The target was a metalloendopeptidase from Boreoeutheria.

Target sequence: SSFLLEGDILKPVRRASLNGKKGLSSATSNKWPQNGGVVEVPFLLSRKYDEPSRKVILQAFAEFERFTCIRFVAYHGQRDFISIIPVSGCFSGVGRSGGMQVVSLAPTCLQKGPGIVLHELMHVLGFWHEHSRADRDRYIRVNWNEILPGFEINFIKSRSNNMLVPYDYTSVMHYGRLAFSRRGLPTIMPLWDPSVHIGQRRNLSASDITRVLRLYDCSPS

Starting minibinder sequence: DRRIRVFVFVQVFDEDGEFLGEAFGSVTVREGESSREVTFRVDLTRPAPRVLFDVHIFELPLN

A model of the two together, with the target as the first chain:
Amino acid sequence: SSFLLEGDILKPVRRASLNGKKGLSSATSNKWPQNGGVVEVPFLLSRKYDEPSRKVILQAFAEFERFTCIRFVAYHGQRDFISIIPVSGCFSGVGRSGGMQVVSLAPTCLQKGPGIVLHELMHVLGFWHEHSRADRDRYIRVNWNEILPGFEINFIKSRSNNMLVPYDYTSVMHYGRLAFSRRGLPTIMPLWDPSVHIGQRRNLSASDITRVLRLYDCSPS
Amino acid sequence: DRRIRVFVFVQVFDEDGEFLGEAFGSVTVREGESSREVTFRVDLTRPAPRVLFDVHIFELPLN
Repeated sequence: SSFLLEGDILKPVRRASLNGKKGLSSATSNKWPQNGGVVEVPFLLSRKYDEPSRKVILQAFAEFERFTCIRFVAYHGQRDFISIIPVSGCFSGVGRSGGMQVVSLAPTCLQKGPGIVLHELMHVLGFWHEHSRADRDRYIRVNWNEILPGFEINFIKSRSNNMLVPYDYTSVMHYGRLAFSRRGLPTIMPLWDPSVHIGQRRNLSASDITRVLRLYDCSPS
Repeated sequence: DRRIRVFVFVQVFDEDGEFLGEAFGSVTVREGESSREVTFRVDLTRPAPRVLFDVHIFELPLN
């Protein structure tokens, strides 16, 4: 789809507002603001989620709160917030876009625990996929011949992918071996450890936590 | 000739910015179609004398 980059990154779309609020376009502001040592991310959780689904999402919030200065807080009129809704698929924009921004978490995104939620919330915090790092070619080989025709753009390096930590095969932001595979063969091959698991969606890795701490200047407690 | 699935998300707030309700759904339209009317019912958590609407539109893949 032309509206998703790398399978789950929502590109900005035109939106309509009946009461005409125009925010300043900020090409350089992708971070959620820090106040009093914490970074609050306001959220609205759709009423369509059942209780088990709500619990999985809250588990993901708790992991960020346990290890970082990120705090997901209930919406109560804030200008900038995320709306978490059960639309088709799992996707999010990257960083704070200003105003309401959607995080889509369909029921299938929640079946195996909070890992996919953690992944999408990392996008919300401003992080791109690991394979799109400028230094990725030192760590993986991309098999361009195996990529589904028309999806090669998803394997182009991103100038926006910061490199606050060393490359991490175990990052919750890393693609799996078969991402966009046309014939079921690997599109991504780790260079240093051929058997390493890439594409995990269970938890934040130590490097995932560290890059959040560094980007947001979270204070050691 | 070519069909596009469009997701529409509507949120309703009171004049103080408090969230009152939401509705969402999809509609399939033809590429190049200039307009389409859609109707949503939004159940509000409480009555409000005036409401504000935010409408958000995405293209989704066909299934």

Every structure and every effect on binding described here was computed, and none was measured in an experiment.

## Variant 1: E59W

Binder E59, in the third strand, lay against target F3 and was swapped for tryptophan. The change was predicted to be neutral, so the starting design remained the template, the best design so far. W59 touched target S2 instead, and binder F24 gained target I85 while F58 lost target V102. These exchanges may have roughly cancelled.

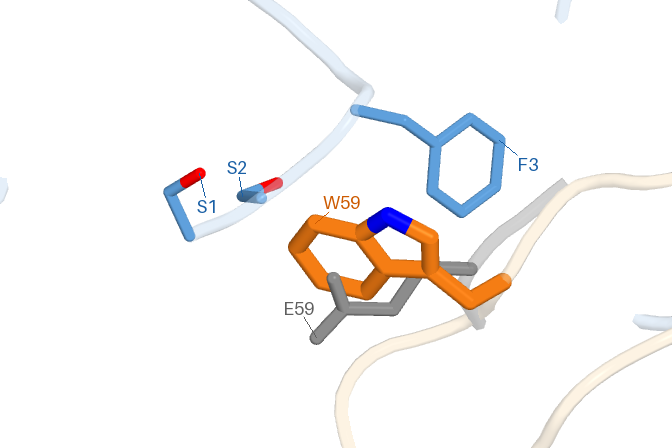
E59W beside target S1, S2 and F3, with the old side chain gray, the new one orange and target residues blue. Dashes in these pictures mark polar contacts in a single prediction; the discussion ignores those that don't recur across predictions.

## Variant 2: I4Y, E22D, L60V

Binder I4, in the first strand, had no stable contact. E22, in the second, hydrogen-bonded to target S46 and the R47 backbone, and L60, in the third, rested on target F91. With all three swapped, predicted binding was much stronger, and this variant became the template.

The binder shifted position. Y4 grazed target R14, D22 kept the hydrogen bonds with a shorter side chain, and V60 met target F3 and V13. Binder F7, F9 and Q11 gained target F3, V87 and L44, respectively, though some earlier contacts disappeared. The new seating probably suited the hydrophobic surface better, but no single swap could be credited.

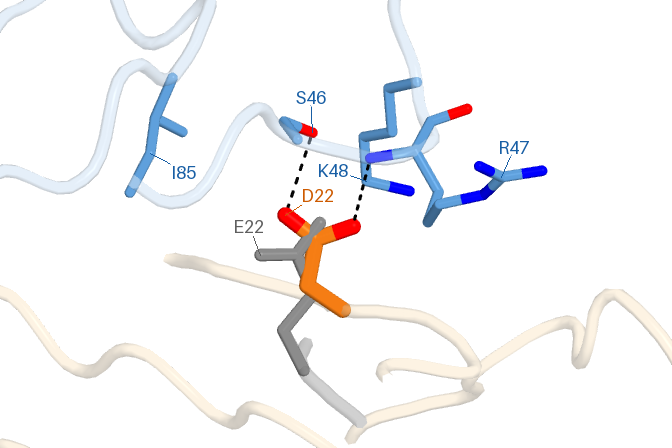
E22D with target S46, R47, K48 and I85.

## Variant 3: Y4W

Binder Y4, which only brushed target R14, was enlarged to tryptophan. Predicted binding was essentially unchanged, and the template was kept. W4 lay more fully against R14, as did binder E59. Aromatic rings can stack with arginine, but the larger ring brought no evident advantage.

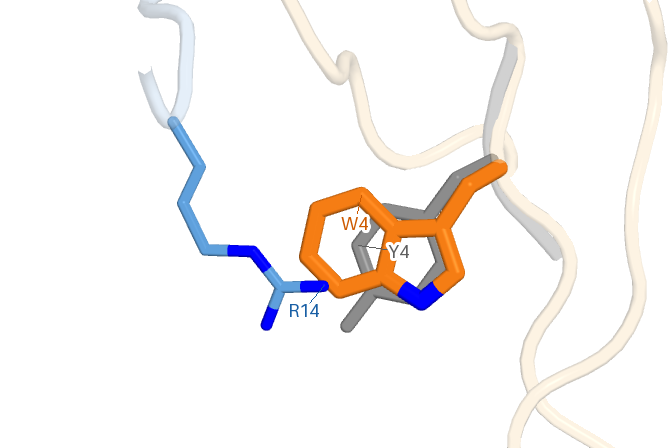
Y4W next to target R14.

## Variant 4: Y4V, F9L, D54A

Binder F9, in the first strand, covered target I85, V87, M100 and V102. Y4 lightly touched target R14, and D54 skimmed target N19 and Y75. The calculation disfavored the three swaps. V4 and A54 made no lasting contact, and L9 retained only M100. Leucine was probably too small to span this hydrophobic patch, although the other swaps may have contributed.

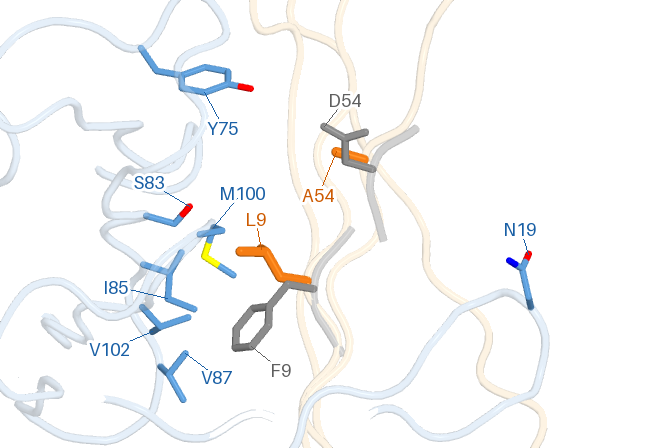
F9L and D54A with target N19, Y75, S83, I85, V87, M100 and V102.

## Variant 5: F24L, D54G, F58Y

Binder F24, in the second strand, lay across target K48, I85, P86 and V87. In the third strand, F58 contacted target V13, R15, M100 and V102, and D54 was marginal to the interface. The combination was predicted to impair binding severely.

The binder could not be placed reliably, so its new contacts were unknown. A lost ring, a flexible glycine within a strand and a hydroxyl in hydrophobic surroundings were all plausible liabilities.

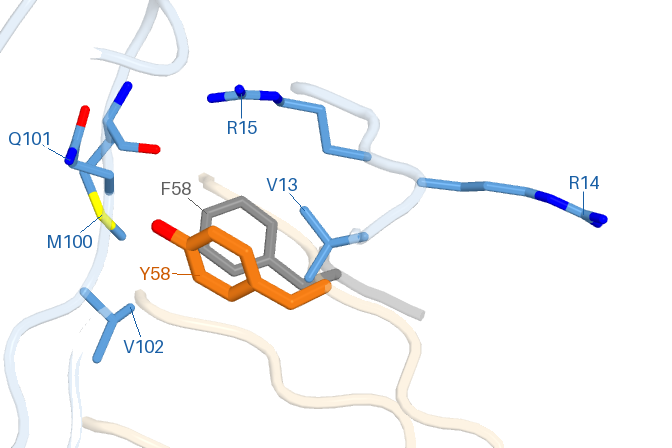
F58Y, laid onto the template's pose, with target V13, R14, R15, M100, Q101 and V102.

## Variant 6: F24Y, F53W, E59H

Alongside the swap at F24, which covered target K48 and I85 through V87, this variant altered two third-strand residues. F53 made a backbone hydrogen bond to target N19, and E59 paired with the backbone of target R14. Predicted binding was far weaker.

Y24 kept only K48 and P86, while W53 and H59 lost steady contact. Binder F9 also left target V87 and V102. Both strand pairing and hydrophobic packing appeared to have loosened.

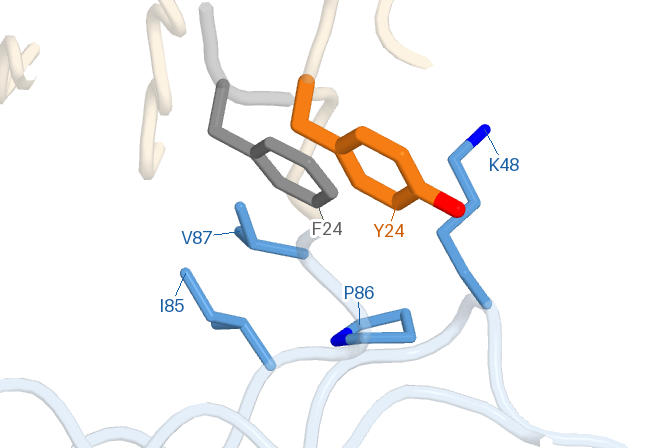
F24Y against target K48, I85, P86 and V87.

## Variant 7: F9M, F19N, E59A

Binder F9 occupied the hydrophobic patch around target V87, loop residue F19 leaned on target L44, S46 and R47, and E59 bonded to the target R14 backbone. These swaps were predicted to be strongly deleterious.

M9 reached only I85 and M100. N19 of the binder kept L44 and made a backbone hydrogen bond to R47, while A59 preserved its backbone pairing. A new salt bridge from binder E18 to target R47 apparently could not offset the removal of two aromatic rings.

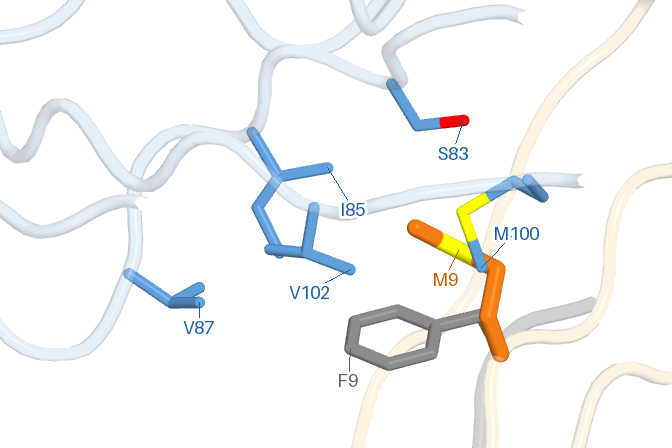
F9M among target S83, I85, V87, M100 and V102.

## Variant 8: Y4A, V55T, I57F

Binder V55 and I57 paired through their backbones with target L18 and A16, V55 also touched L18, and Y4 grazed target R14. The calculation strongly disfavored swapping all three. The binder moved, A4 and T55 had no stable partners, and F57 met target G20. Backbone bonds do not directly involve side chains, but altered bulk and polarity may have pushed the strands out of alignment.

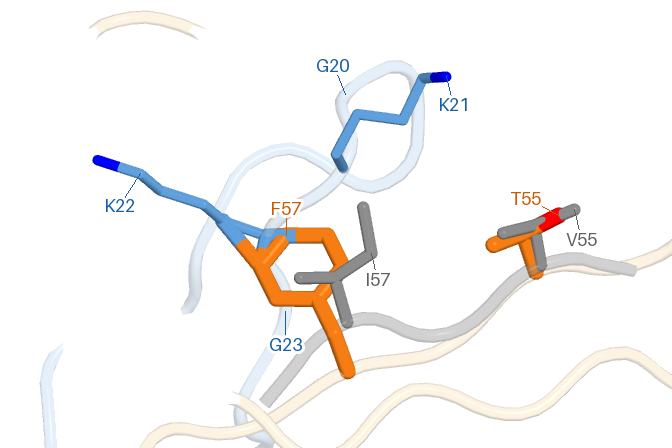
I57F and V55T near target G20, K21, K22 and G23, with the template laid onto the new pose.

## Variant 9: H56I

Binder H56, in the third strand, rested against target M100 and was replaced by isoleucine. This swap alone made predicted binding much weaker. I56 still touched M100, but binder F9 lost target V87 and Q11 lost target L44. Greater hydrophobicity was not enough, perhaps because a branched side chain fitted less well than a flat ring.

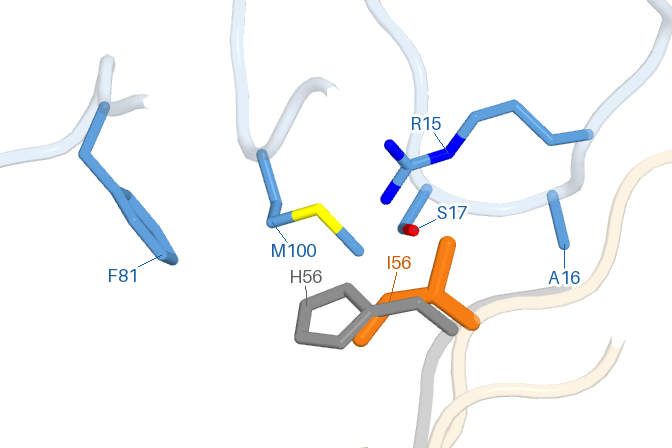
H56I with target R15, A16, S17, F81 and M100.

## Variant 10: G21L, I57L, E59M

Binder G21 sat at the fringe of target R47, while I57 and E59 paired with the backbones of target A16 and R14. A large loss of binding was predicted for the triple swap. L21 remained peripheral, L57 and M59 lost their pairing, and binder F9 slipped off target V87 and V102. As in variant 8, disruption of the paired strand was a likely cause.

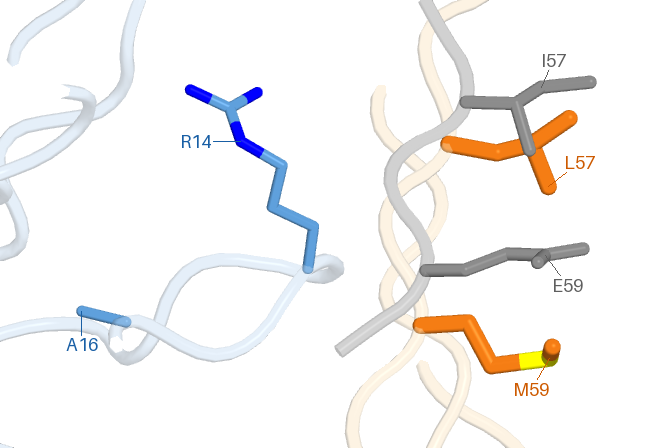
I57L and E59M beside target R14 and A16.

## Variant 11: F7P, F24Y, V60I

Binder F7, in the first strand, touched target F3 and V87. F24 covered target K48 and I85 through V87, and V60 met target F3 and V13. Together the swaps were predicted to be highly deleterious, and no dependable binding arrangement emerged. Proline removes both the aromatic ring and a backbone hydrogen-bond donor, making it a reasonable suspect, though its effect was not isolated.

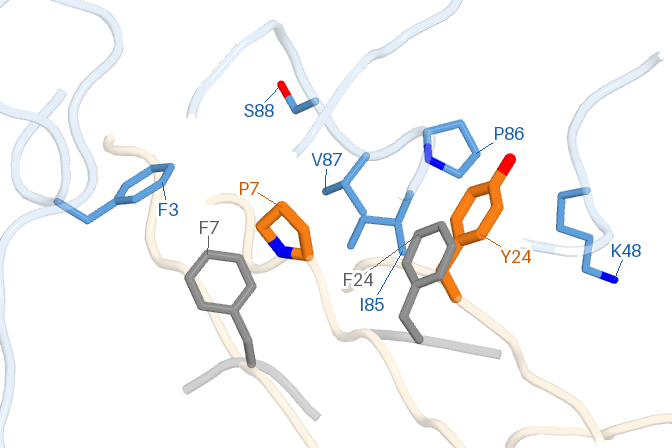
F24Y and F7P with target F3, K48, I85, P86, V87 and S88.

## Variant 12: H56Y

Binder H56, next to target M100, was swapped for tyrosine. The change was predicted to improve binding, and the variant became the template. Y56 also contacted M100, so the contacts alone did not explain the gain. Methionine associates well with aromatic faces, and a preference for a broad, flat ring would fit both this result and that of H56I.

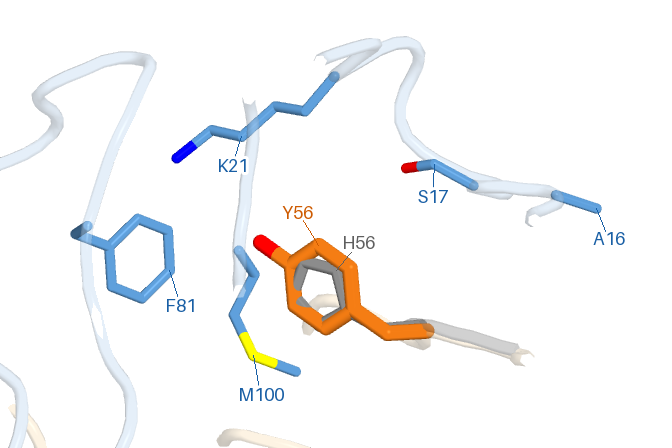
H56Y with target A16, S17, K21, F81 and M100.

## Variant 13: S26M, V29A, L62I

Binder S26 and V29, in the second strand, had no stable target contacts, while L62, near the C-terminus, lay against target S2 and F3. The calculation favored the three swaps, which were carried into the template.

M26 grazed target S88, A29 stayed clear, and I62 kept the same partners. Elsewhere, binder F7 gained target F91, E31 formed a salt bridge with target R14, and D54 met target L18, while I57 lost its pairing with target A16. The benefit may therefore have been indirect, and could not be assigned to one swap.

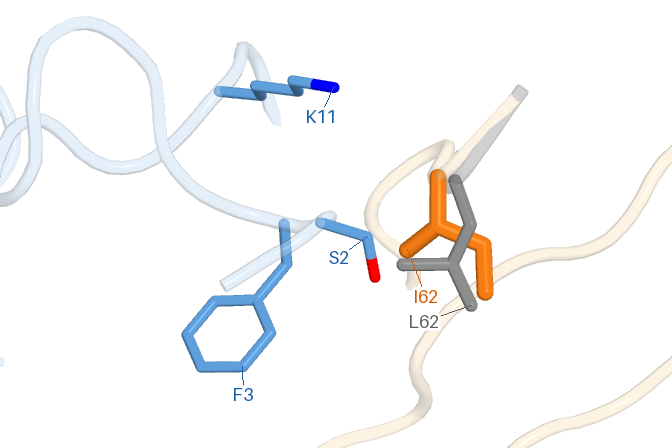
L62I against target S2, F3 and K11.

## Variant 14: Q11N, A23D, E59A

Binder Q11 touched target L44 and hydrogen-bonded to target S83, and A23 skimmed target K48. E59 now paired with the backbones of target R14 and R15 and formed a salt bridge with R14. The swaps were predicted to impair binding.

D23 gained a salt bridge with K48, but the shorter N11 lost S83, and A59 kept only the R14 backbone bond. The polar interactions surrendered probably outweighed those gained.

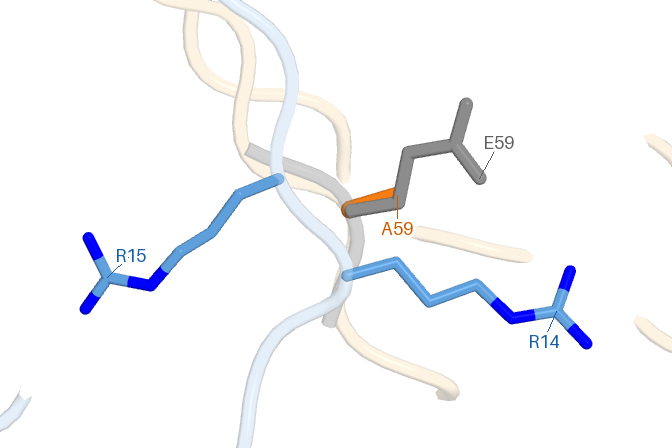
E59A beside target R14 and R15.

## Variant 15: F53I

Binder F53, in only faint contact with target N19, was changed to isoleucine. Predicted binding became far weaker. I53 paired with target L18 and rested against it, but the whole binder shifted, separating Y4, R5 and F7 from target R14, F3 and F91, respectively. Despite its meager contact, F53 may have helped to set the strand's register.

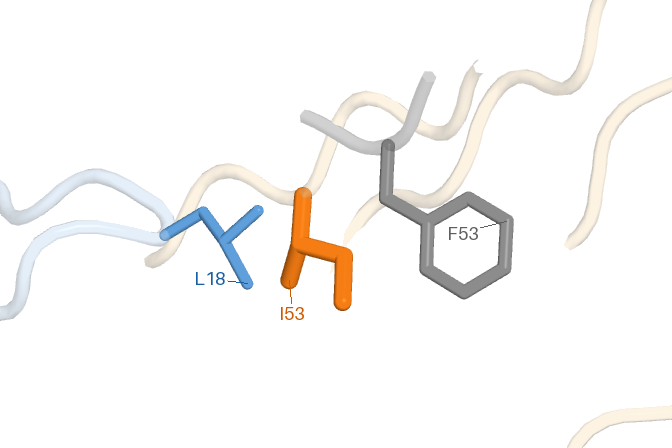
F53I near target L18, with the template laid onto the new pose.

## Variant 16: Q11H, Y56H, E59A

Binder Q11 engaged target L44 and S83, Y56 now touched target L18 as well as M100, and E59 held target R14 and R15. This combination was disfavored by the calculation.

H11 kept its partners and added target F81 and M100. However, H56 lost L18, and A59 lost the salt bridge and R15. Reversing the favorable H56Y swap probably contributed, leaving the merit of H11 unresolved.

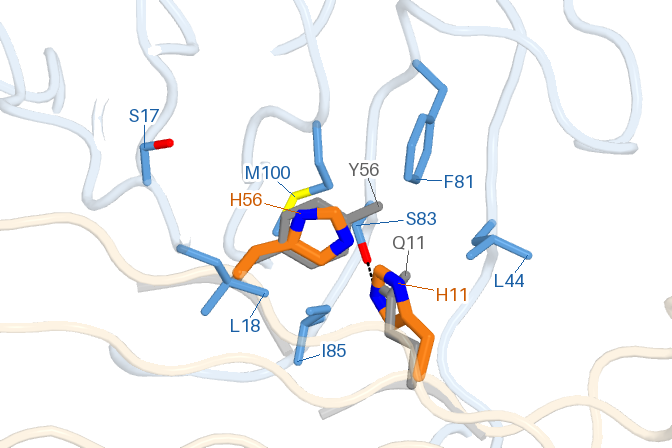
Q11H and Y56H with target S17, L18, L44, F81, S83, I85 and M100.

## Variant 17: D22E

Binder D22, hydrogen-bonded to target S46 and the R47 backbone, was returned to glutamate. The swap was predicted to be deleterious. E22 kept those bonds and added a salt bridge and a backbone hydrogen bond with target K48. Yet binder F7 lost target V87 and F91, and F19 lost target S46. The longer side chain may have gained locally at the expense of packing elsewhere.

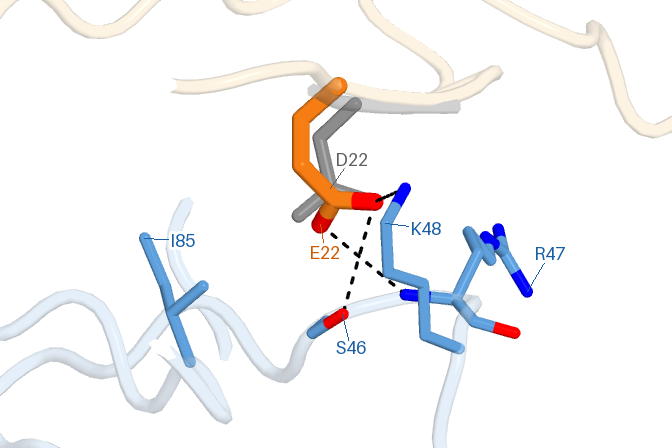
D22E with target S46, R47, K48 and I85.

## Variant 18: Y4L, F7Y, L20K

Binder Y4 lay against target R14, F7 nestled among target F3, L10, V87 and F91, and L20 brushed target R47. Predicted binding was much weaker after these swaps. L4 lost contact, K20 stayed peripheral, and Y7 merely grazed V87. Its hydroxyl was probably ill suited to that hydrophobic cluster, although the other swaps shared the suspicion.

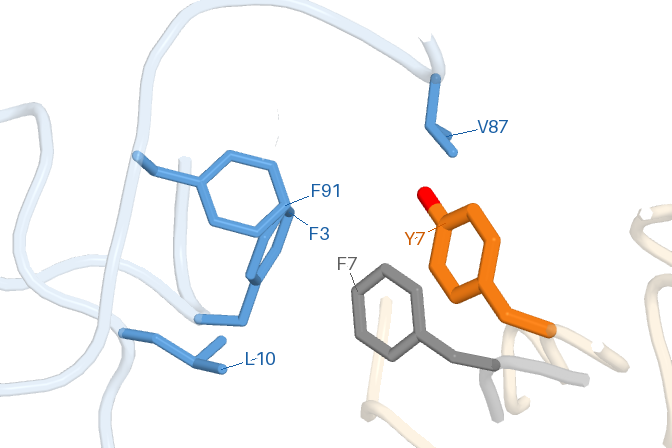
F7Y with target F3, L10, V87 and F91.

## What the predictions favored

Variant 13 was the best design overall, with a confidently modelled interface and much stronger predicted binding than the start. It carried I4Y, E22D, S26M, V29A, H56Y, L60V and L62I.

Final sequence: DRRYRVFVFVQVFDEDGEFLGDAFGMVTAREGESSREVTFRVDLTRPAPRVLFDVYIFEVPIN

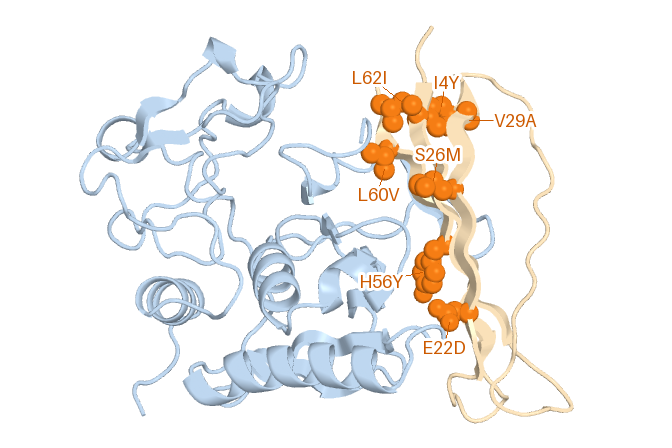
The final complex, with the target pale blue, the binder pale orange and side chains that differ from the start as orange spheres.

The predictions favored phenylalanines at binder positions 7, 9, 24 and 58, covering the target's hydrophobic surface around F3, I85, V87, F91, M100 and V102. Smaller or hydroxyl-bearing replacements appeared only in disfavored variants, though always with other swaps. Binder F19 near target L44, and V60 and I62 near target F3, extended this packing.

Single swaps gave the clearest guidance: tyrosine at binder position 56 against target M100, the short aspartate at 22 beside target S46, and phenylalanine rather than isoleucine at 53. Position 4 accepted either tyrosine or tryptophan beside target R14. The best design also kept Q11 bonded to target S83 and E59 bridged to target R14.

Finally, the calculation favored keeping the binder's third strand paired with the target segment from R14 to N19. It argued against disturbing that pairing, and against buying a local salt bridge at the cost of aromatic packing.